# Editing a nanobody against a DUF1573 protein

The target is a DUF1573 domain-containing protein from Chryseobacterium.

Target sequence: MKKKEDGTTVDFGTLKKKNILSKNYSFKYINQMHDTLKVYGVLDGCDCTTSKVKEGLYSKNDTIIVETSYNPNKYKDKGLIVKQIFLVTNKTISKYDTIYPFTLKGIVE

Starting nanobody, numbered sequentially along the chain: QVQLVETGGGLVQPGGSLRLSCTASGFTFSDSIMTWYRQAPGKQRELVAVILTDEGLSNYTDSVRGRFTISRDNTKNMVYLQMNSLKPEDTAVYYCNVFRSSSWGQGTQVTVSS

Folding the sequences together gives this model.
């Protein structure tokens, strides 16, 4: 069984940016590895989002929650939107040897 | 404190290659996660690649995955970005940075044009 939907992608549907300055979204990742993960933080894929995560150690089965604020007006986003936020950890994930991208997607009118 | 100097940009034709270099100082380089960002005029500054401290673990945005390679040399305090199969949409000023720094270098211009 491959990776299932586990909260790493958020589809916000359709936003009318004249009515919303910024909107908040949550991403979830459950550490299913035997190794404890050290979470250094998150990298926003663009300066149009501001994201945060509780830094520190996450044991097997702990849930990592990333909170993201997205401002569609900063660069006048319109149409199909795909933004990425990257969870930054210490490389202890044996089956996933890259940093995990979270995806925020939707349509801005 | 943090100082970053990007070099290696230039004008290339589509399908060409460039190798960017970043000289870093003012922090313990070998313990630091390093990044490349890019920004075209009037556009968002966007992440391109990230490289961790140990074993050179890296990740890329989807727009560059498979075409760009980030690497580091801890003995020289340098980060590199090998850019292959360049496209006009890769045209931007490229910046390296250390994770969580708000200090930016001047960047290096990459222009992909026929």
């Amino acid at each position: 069984m491959k990776k299932k939907e586990d909260g790493t992608t958020v589809d916000f549907g359709t936003l009318k940016k004249k009515n919303i300055l910024s909107k908040n979204y949550s991403f979830k990742y459950i550490n299913q590895m035997h190794d404890t993960l050290k979470v250094y933080g998150v990298l926003d894929g663009c300066d149009c989002t501001t994201s945060k995560v509780k830094e520190g150690l996450y044991s097997k089965n702990d849930t990592i929650i990333v909170e993201t604020s997205y401002n569609p007006n900063k660069y006048k986003d319109k149409g199909l939107i795909v933004k990425q936020i990257f969870l930054v950890t210490n490389k202890t994930i044996s089956k996933y040897d890259t940093i995990y991208p979270f995806t925020l997607k939707g349509i801005v009118e | 404190q943090v100082q970053l100097v990007e070099t290696g940009g230039g004008l290339v034709q589509p399908g060409g290659s460039l190798r960017l270099s970043c000289t870093a100082s003012g922090f313990t380089f070998s313990d630091s996660i390093m990044t490349w960002y890019r920004q075209a005029p009037g556009k968002q500054r966007e992440l391109v690649a990230v490289i961790l401290t140990d074993e050179g673990l890296s990740n890329y945005t989807d727009s560059v995955r498979g075409r760009f390679t980030i690497s580091r040399d801890n003995t020289k305090n340098m980060v590199y970005l090998q850019m292959n199969s360049l496209k006009p949409e890769d045209t931007a000023v490229y910046y390296c940075n250390v994770f969580r720094s708000s200090s930016w270098g001047q960047g290096t211009q990459v222009t992909v044009s026929s």

Every structure here is a model, and every effect on binding is computed from those models rather than measured.

## Trial 1: L57I + F99Y + R100F

We begin in the nanobody's CDR3, where F99 lies against target Y40 through L43 and V88. Its neighbor R100 hydrogen-bonds to the target's Y40 backbone and forms a salt bridge with target E55. L57, in CDR2, has no lasting contact.

Predicted binding is essentially unchanged, so the starting design remains the current lead. I57 reaches target T98, while Y99 and framework Y37 bond to the target backbone at V42 and D44, respectively. These gains may offset the loss of the arginine's contacts.

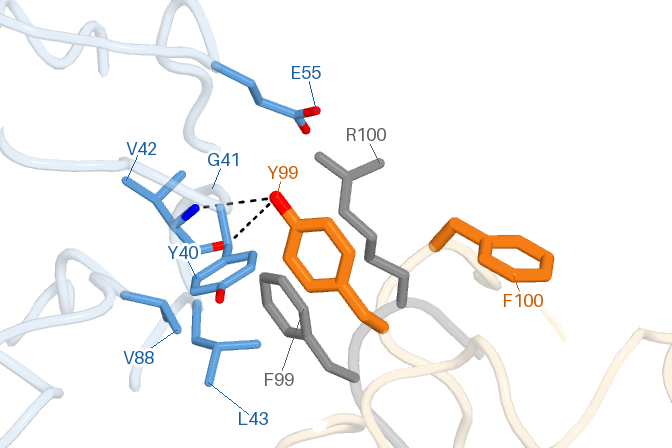
F99Y + R100F beside target Y40 through L43 and E55, with old side chains gray, new ones orange and target residues blue. The close-ups each come from a single predicted structure, whose polar contacts are dashed; the text goes by what most predictions agree on, which may be fewer bonds.

## Trial 2: L52T + F99W + R100V

Now take the same CDR3 pair, facing the target's Y40 strand and E55, and add CDR2's L52, which touches target I99.

This design ranks lower. W99 keeps the strand and bonds to the target's V42 backbone, but V100 holds nothing and T52 only grazes target V88 and T89. Plausibly, the indole cannot make up for both a lost salt bridge and thinner CDR2 packing.

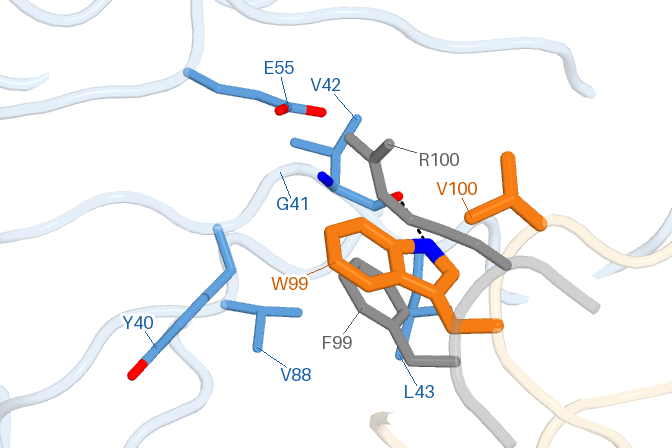
F99W + R100V with target Y40 through L43, E55 and V88.

## Trial 3: E55K + R100P

Keep the chains apart here: the nanobody's own E55, in CDR2, makes no steady contact, while R100 pairs with the target's E55.

The calculation disfavors the change. Neither new residue engages the target. Proline gives up the arginine's bonds and may distort CDR3, although the charge reversal could also contribute.

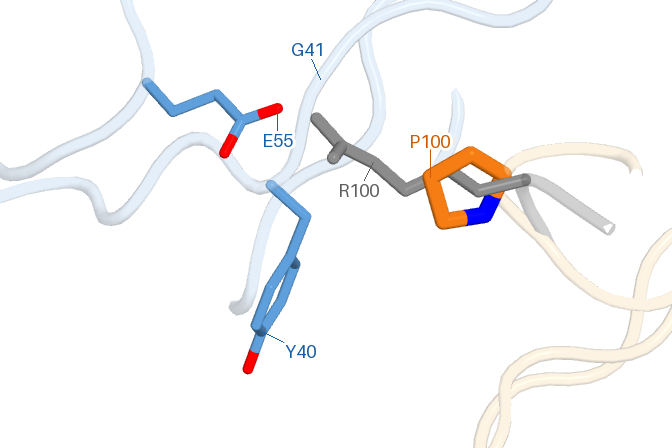
R100P near target Y40, G41 and E55.

## Trial 4: T35I + F99M

T35, in CDR1, rests on target L43, which is also part of the patch under the nanobody's F99.

The ranking hardly moves. I35 still meets target L43, and M99 reaches the same residues as phenylalanine. This suggests that a flexible hydrophobic chain can stand in for the ring.

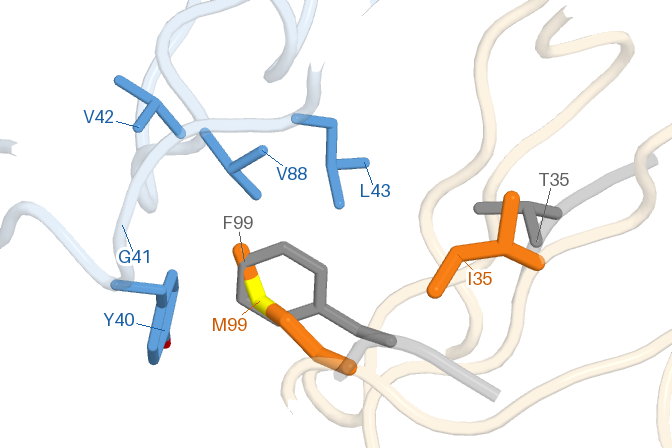
T35I + F99M against target Y40 through L43 and V88.

## Trial 5: T53P + L57P

Next come T53 and L57 in CDR2, neither in steady contact with the target.

Predicted binding is improved, and this becomes the current lead. P57 settles against target T98, while P53 stays free. In the framework, Q39 bonds to target Y75 and R45 packs against target D47, though CDR3's F99 loses target V88. Proline restricts the backbone, so the pair may hold CDR2 in a useful shape. We cannot divide the credit between them.

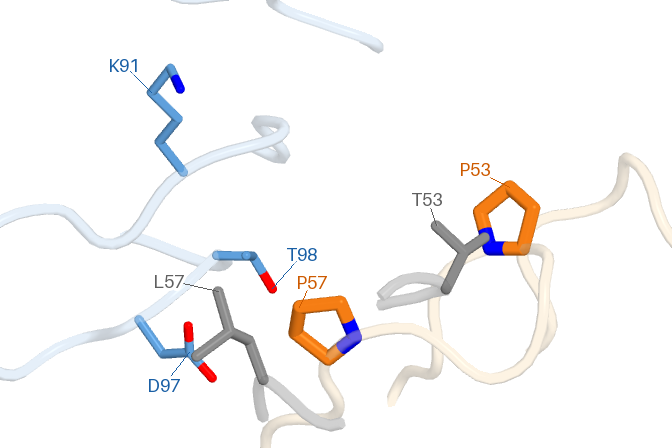
T53P + L57P with target K91, D97 and T98.

## Trial 6: S58Y + N59R

With the prolines in place, we move along CDR2. S58 brushes target D97, and N59 leans on target I99.

The score is about level, and the current lead stays. Y58 only skims target Y96 and D97. R59 touches target D97 and I99 without forming a salt bridge, which may be why the positive charge brings no clear gain.

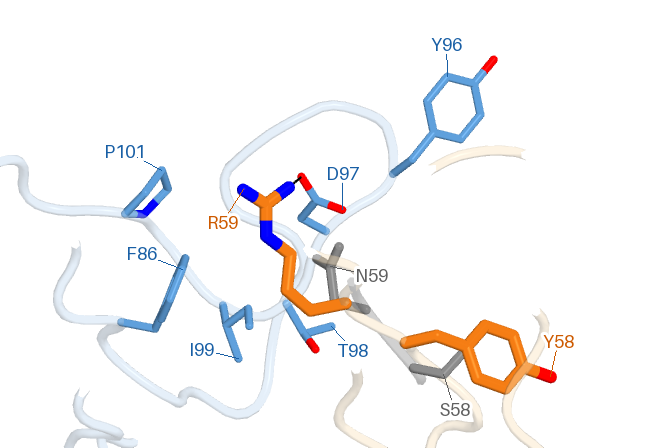
S58Y + N59R beside target Y96 through I99.

## Trial 7: P57V + F99Y + R100N

On the nanobody, P57 touches target T98, F99 covers the target's Y40 strand, and R100 holds target Y40 and E55.

Predicted binding is about the same, and nothing is carried forward. V57 keeps target T98, while N100 lets go. As in trial 1, Y99 and Y37 gain bonds to the target backbone, again perhaps compensating for the arginine.

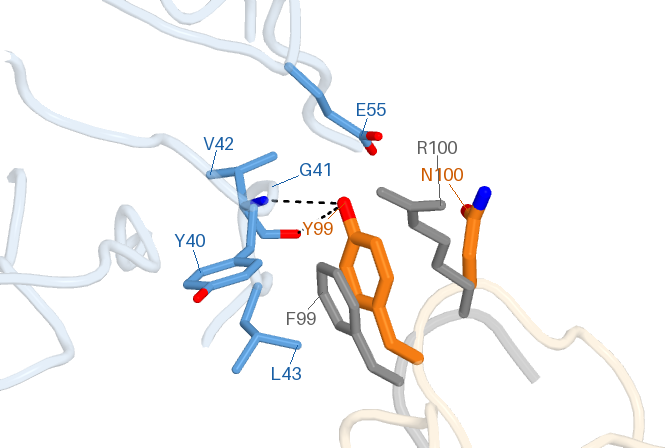
F99Y + R100N with target Y40 through L43 and E55.

## Trial 8: I33V + L52T

Both replacements shorten a side chain. CDR1's I33 contacts target Y40, and L52 now sits on target T98.

The result is inferior by the score. V33 touches target Y40 and V88. T52, P53 and D54 all engage target Y40, while positions 52 and 57 leave target T98. CDR2 seems to shift, trading away contacts worth more than the new ones.

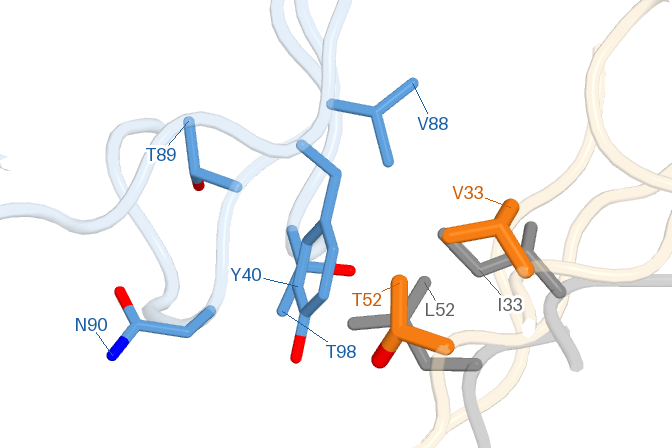
I33V + L52T among target Y40, V88, N90 and T98.

## Trial 9: I33L + P57W + F99L

Here every CDR changes: I33 on target Y40, P57 on target T98, and F99 along target Y40 through L43.

Predicted binding is reduced. L33 moves to target L43 and V88, W57 touches target D97 and T98, and L99 keeps only target L43. Lost packing around target Y40 is one possible cause, and a looser CDR2 is another.

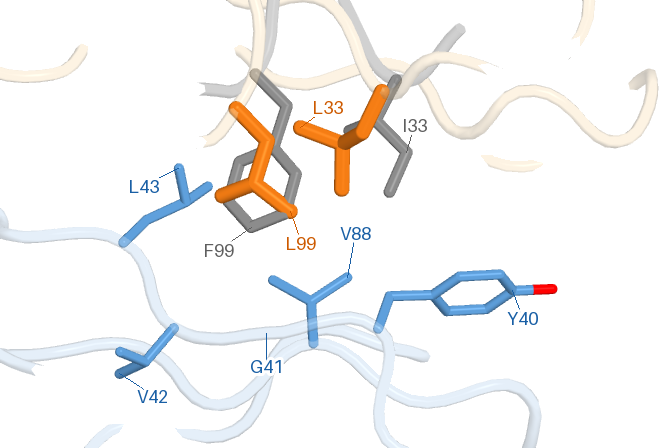
I33L + F99L with target Y40 through L43 and V88.

## Trial 10: I33L + R100K

I33 and R100 both contact target Y40, and R100 also supplies the salt bridge to target E55.

The calculation has no clear preference, so we keep the current lead. L33 moves to target V88. K100 preserves the salt bridge but drops the backbone bond, while framework Y37 gains one to target D44. Lysine appears adequate here, and I33L alone probably does not explain trial 9.

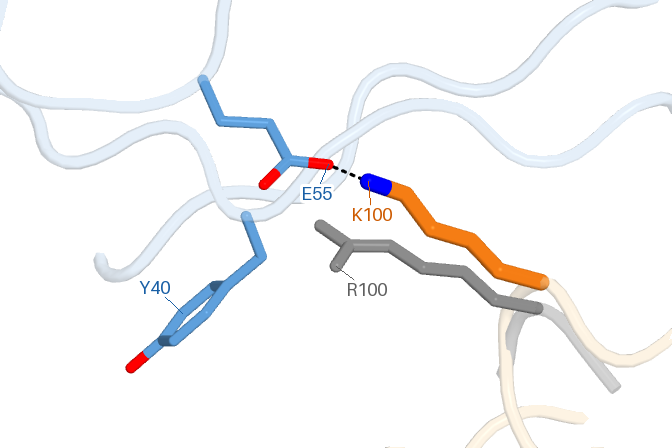
R100K beside target Y40 and E55.

## Trial 11: L52F + S58A

Back in CDR2, L52 rests on target T98, and S58 makes only glancing contact with target D97.

This pair ranks higher and becomes the current lead. F52 spans target V88, T98 and I99, while A58 has no steady partner. The nanobody's F99 regains target V88, and its V50 loses target I99. The larger ring probably fills this mostly hydrophobic patch better, though the alanine may help too.

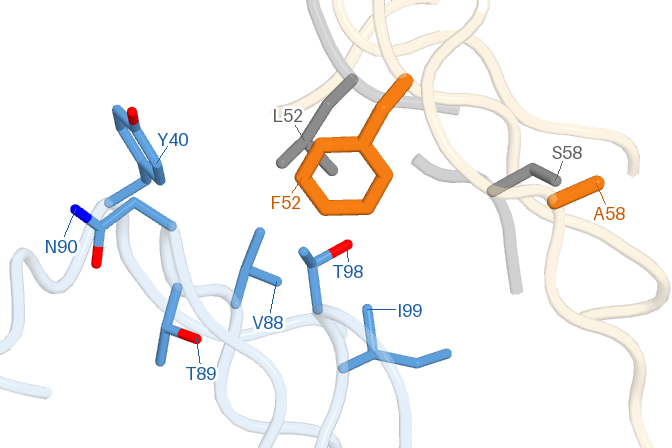
L52F + S58A near target V88, T98 and I99.

## Trial 12: F52L + P57V

We now replace that ring, which bridges target V88, T98 and I99, together with P57 on target T98.

The variant is disfavored by the calculation. L52 scarcely reaches target V88 and T89, and V57 only grazes target T98. Since P57V is tolerated in trial 7, losing the ring is a likely cost, but the backgrounds differ.

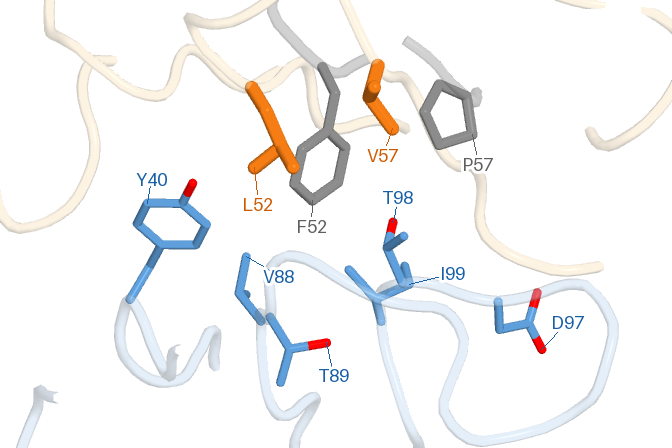
F52L + P57V with target V88, T89, T98 and I99.

## Trial 13: P57S + F99Y

In the current lead, P57 meets target T98, and F99 covers the target's Y40 strand and V88.

Predicted binding is greatly reduced. S57 nearly loses target T98. Y99 bonds to the target's V42 backbone but leaves target Y40 and V88. Tyrosine is tolerated in trials 1 and 7, so suspicion falls on the flexible serine, or on how tyrosine fits with F52 and R100 present.

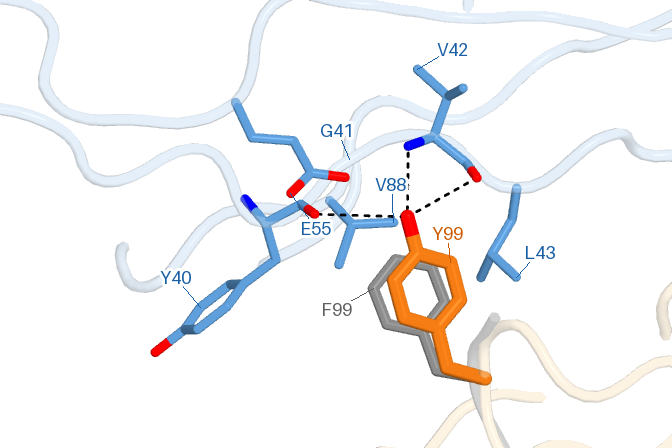
F99Y beside target Y40 through L43, E55 and V88.

## Trial 14: F52Y + P57V

This trial adds a hydroxyl to F52, which lies on target V88, T98 and I99, and replaces the proline beside target T98.

It ranks lower. Y52 bonds to the target's T89 backbone and touches target Y40 and V88, but leaves target T98 and I99, and V57 disengages. The new hydrogen bond apparently does not repay the lost packing.

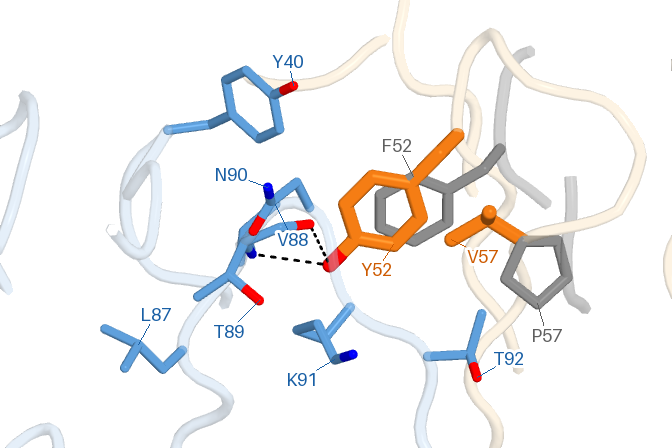
F52Y + P57V near target Y40, V88 and T89.

## Trial 15: P57H + F99Y

We return to P57, on target T98, and F99, on the target's Y40 strand and V88.

By the score, this design is far inferior. H57 finds no stable contact, and Y99 again exchanges target Y40 and V88 for the V42 backbone bond. A polar residue may suit position 57 poorly, but this trial shares F99Y with trial 13, so neither isolates the cause.

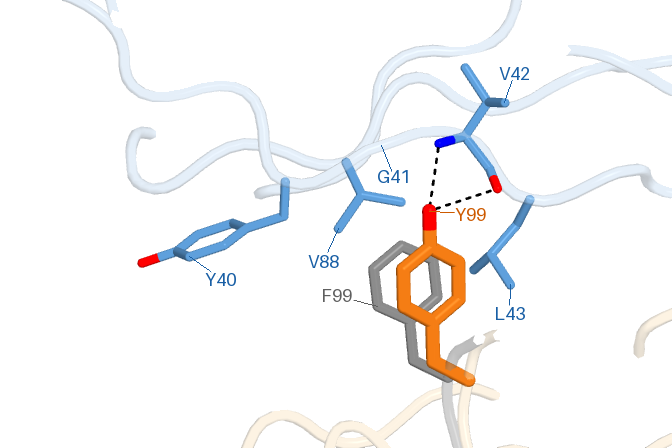
F99Y against target Y40 through L43 and V88.

## Trial 16: T35W + N59V

The nanobody's small T35 touches target L43, and its N59 touches target I99.

The calculation strongly disfavors this pair. W35 still meets target L43, and V59 contacts target D97 and I99, while framework L47 loses its packing against target G45. Those contacts hardly explain so large a drop. Tryptophan may crowd the interface, or valine may suit the target's polar loop poorly.

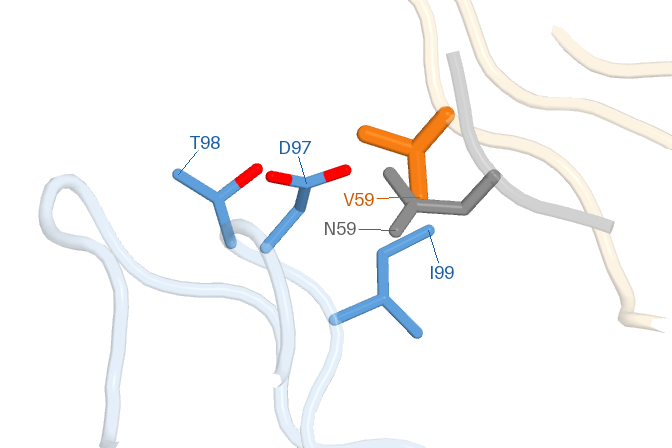
N59V with target D97, T98 and I99.

## Trial 17: F52L + N59D + F99I

F52 spans target V88, T98 and I99, and N59 also touches target I99. The nanobody's F99 covers the target's Y40 strand and V88.

Predicted binding is improved, giving us a new current lead. D59 lies along target Y96 through I99 and hydrogen-bonds to the backbone of target D97, T98 and I99. Framework D62 gains a salt bridge to target K95. L52 touches target Y40 and T98, the nanobody's I99 keeps target G41 and L43, and P57 leaves target T98.

A carboxylate is a good acceptor for backbone NH groups, which may outweigh both the nearby negative charge of target D97 and the loss of the rings. That remains an inference, because the replacements arrive together.

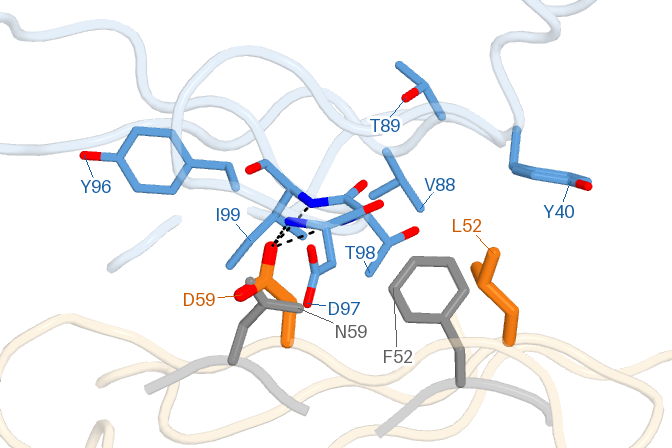
F52L + N59D with target Y40, V88 and Y96 through I99.

## T53P + L57P + S58A + N59D + F99I together

Trial 17 gives the best design overall, with position 52 back at leucine. It ranks far higher than the start, and its interface is predicted with confidence.

Final sequence: QVQLVETGGGLVQPGGSLRLSCTASGFTFSDSIMTWYRQAPGKQRELVAVILPDEGPADYTDSVRGRFTISRDNTKNMVYLQMNSLKPEDTAVYYCNVIRSSSWGQGTQVTVSS

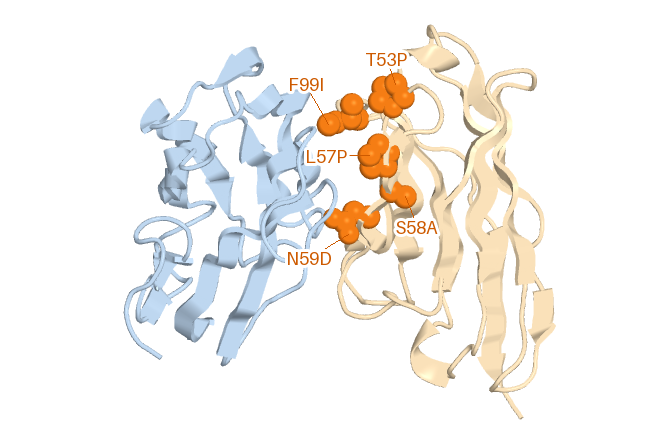
The final complex, with the target pale blue, the nanobody pale orange and side chains that differ from the start as orange spheres.

So what does this target want? The predictions favor hydrophobic cover for target L43, supplied by nanobody T35, L47, V50 and position 99, where phenylalanine, methionine and isoleucine can each serve. The unedited framework contributes too, with R45 and L47 bonding backbone to backbone with target D47 and G45.

Along target Y96 through I99, the favored designs offer leucine or phenylalanine at nanobody position 52 and prolines at 53 and 57, probably for loop shape. The best adds aspartate at 59 to engage the target backbone. Arginine or lysine at 100 suits target E55, and losing that charge is tolerated only in designs that also carry F99Y.

The predictions disfavor combinations containing threonine or tyrosine at 52, serine, histidine or tryptophan at 57, or T35W + N59V. These warnings all come from grouped replacements, but several suggest the same lesson: an added hydrogen bond may not pay for loosening CDR2's hold around target T98.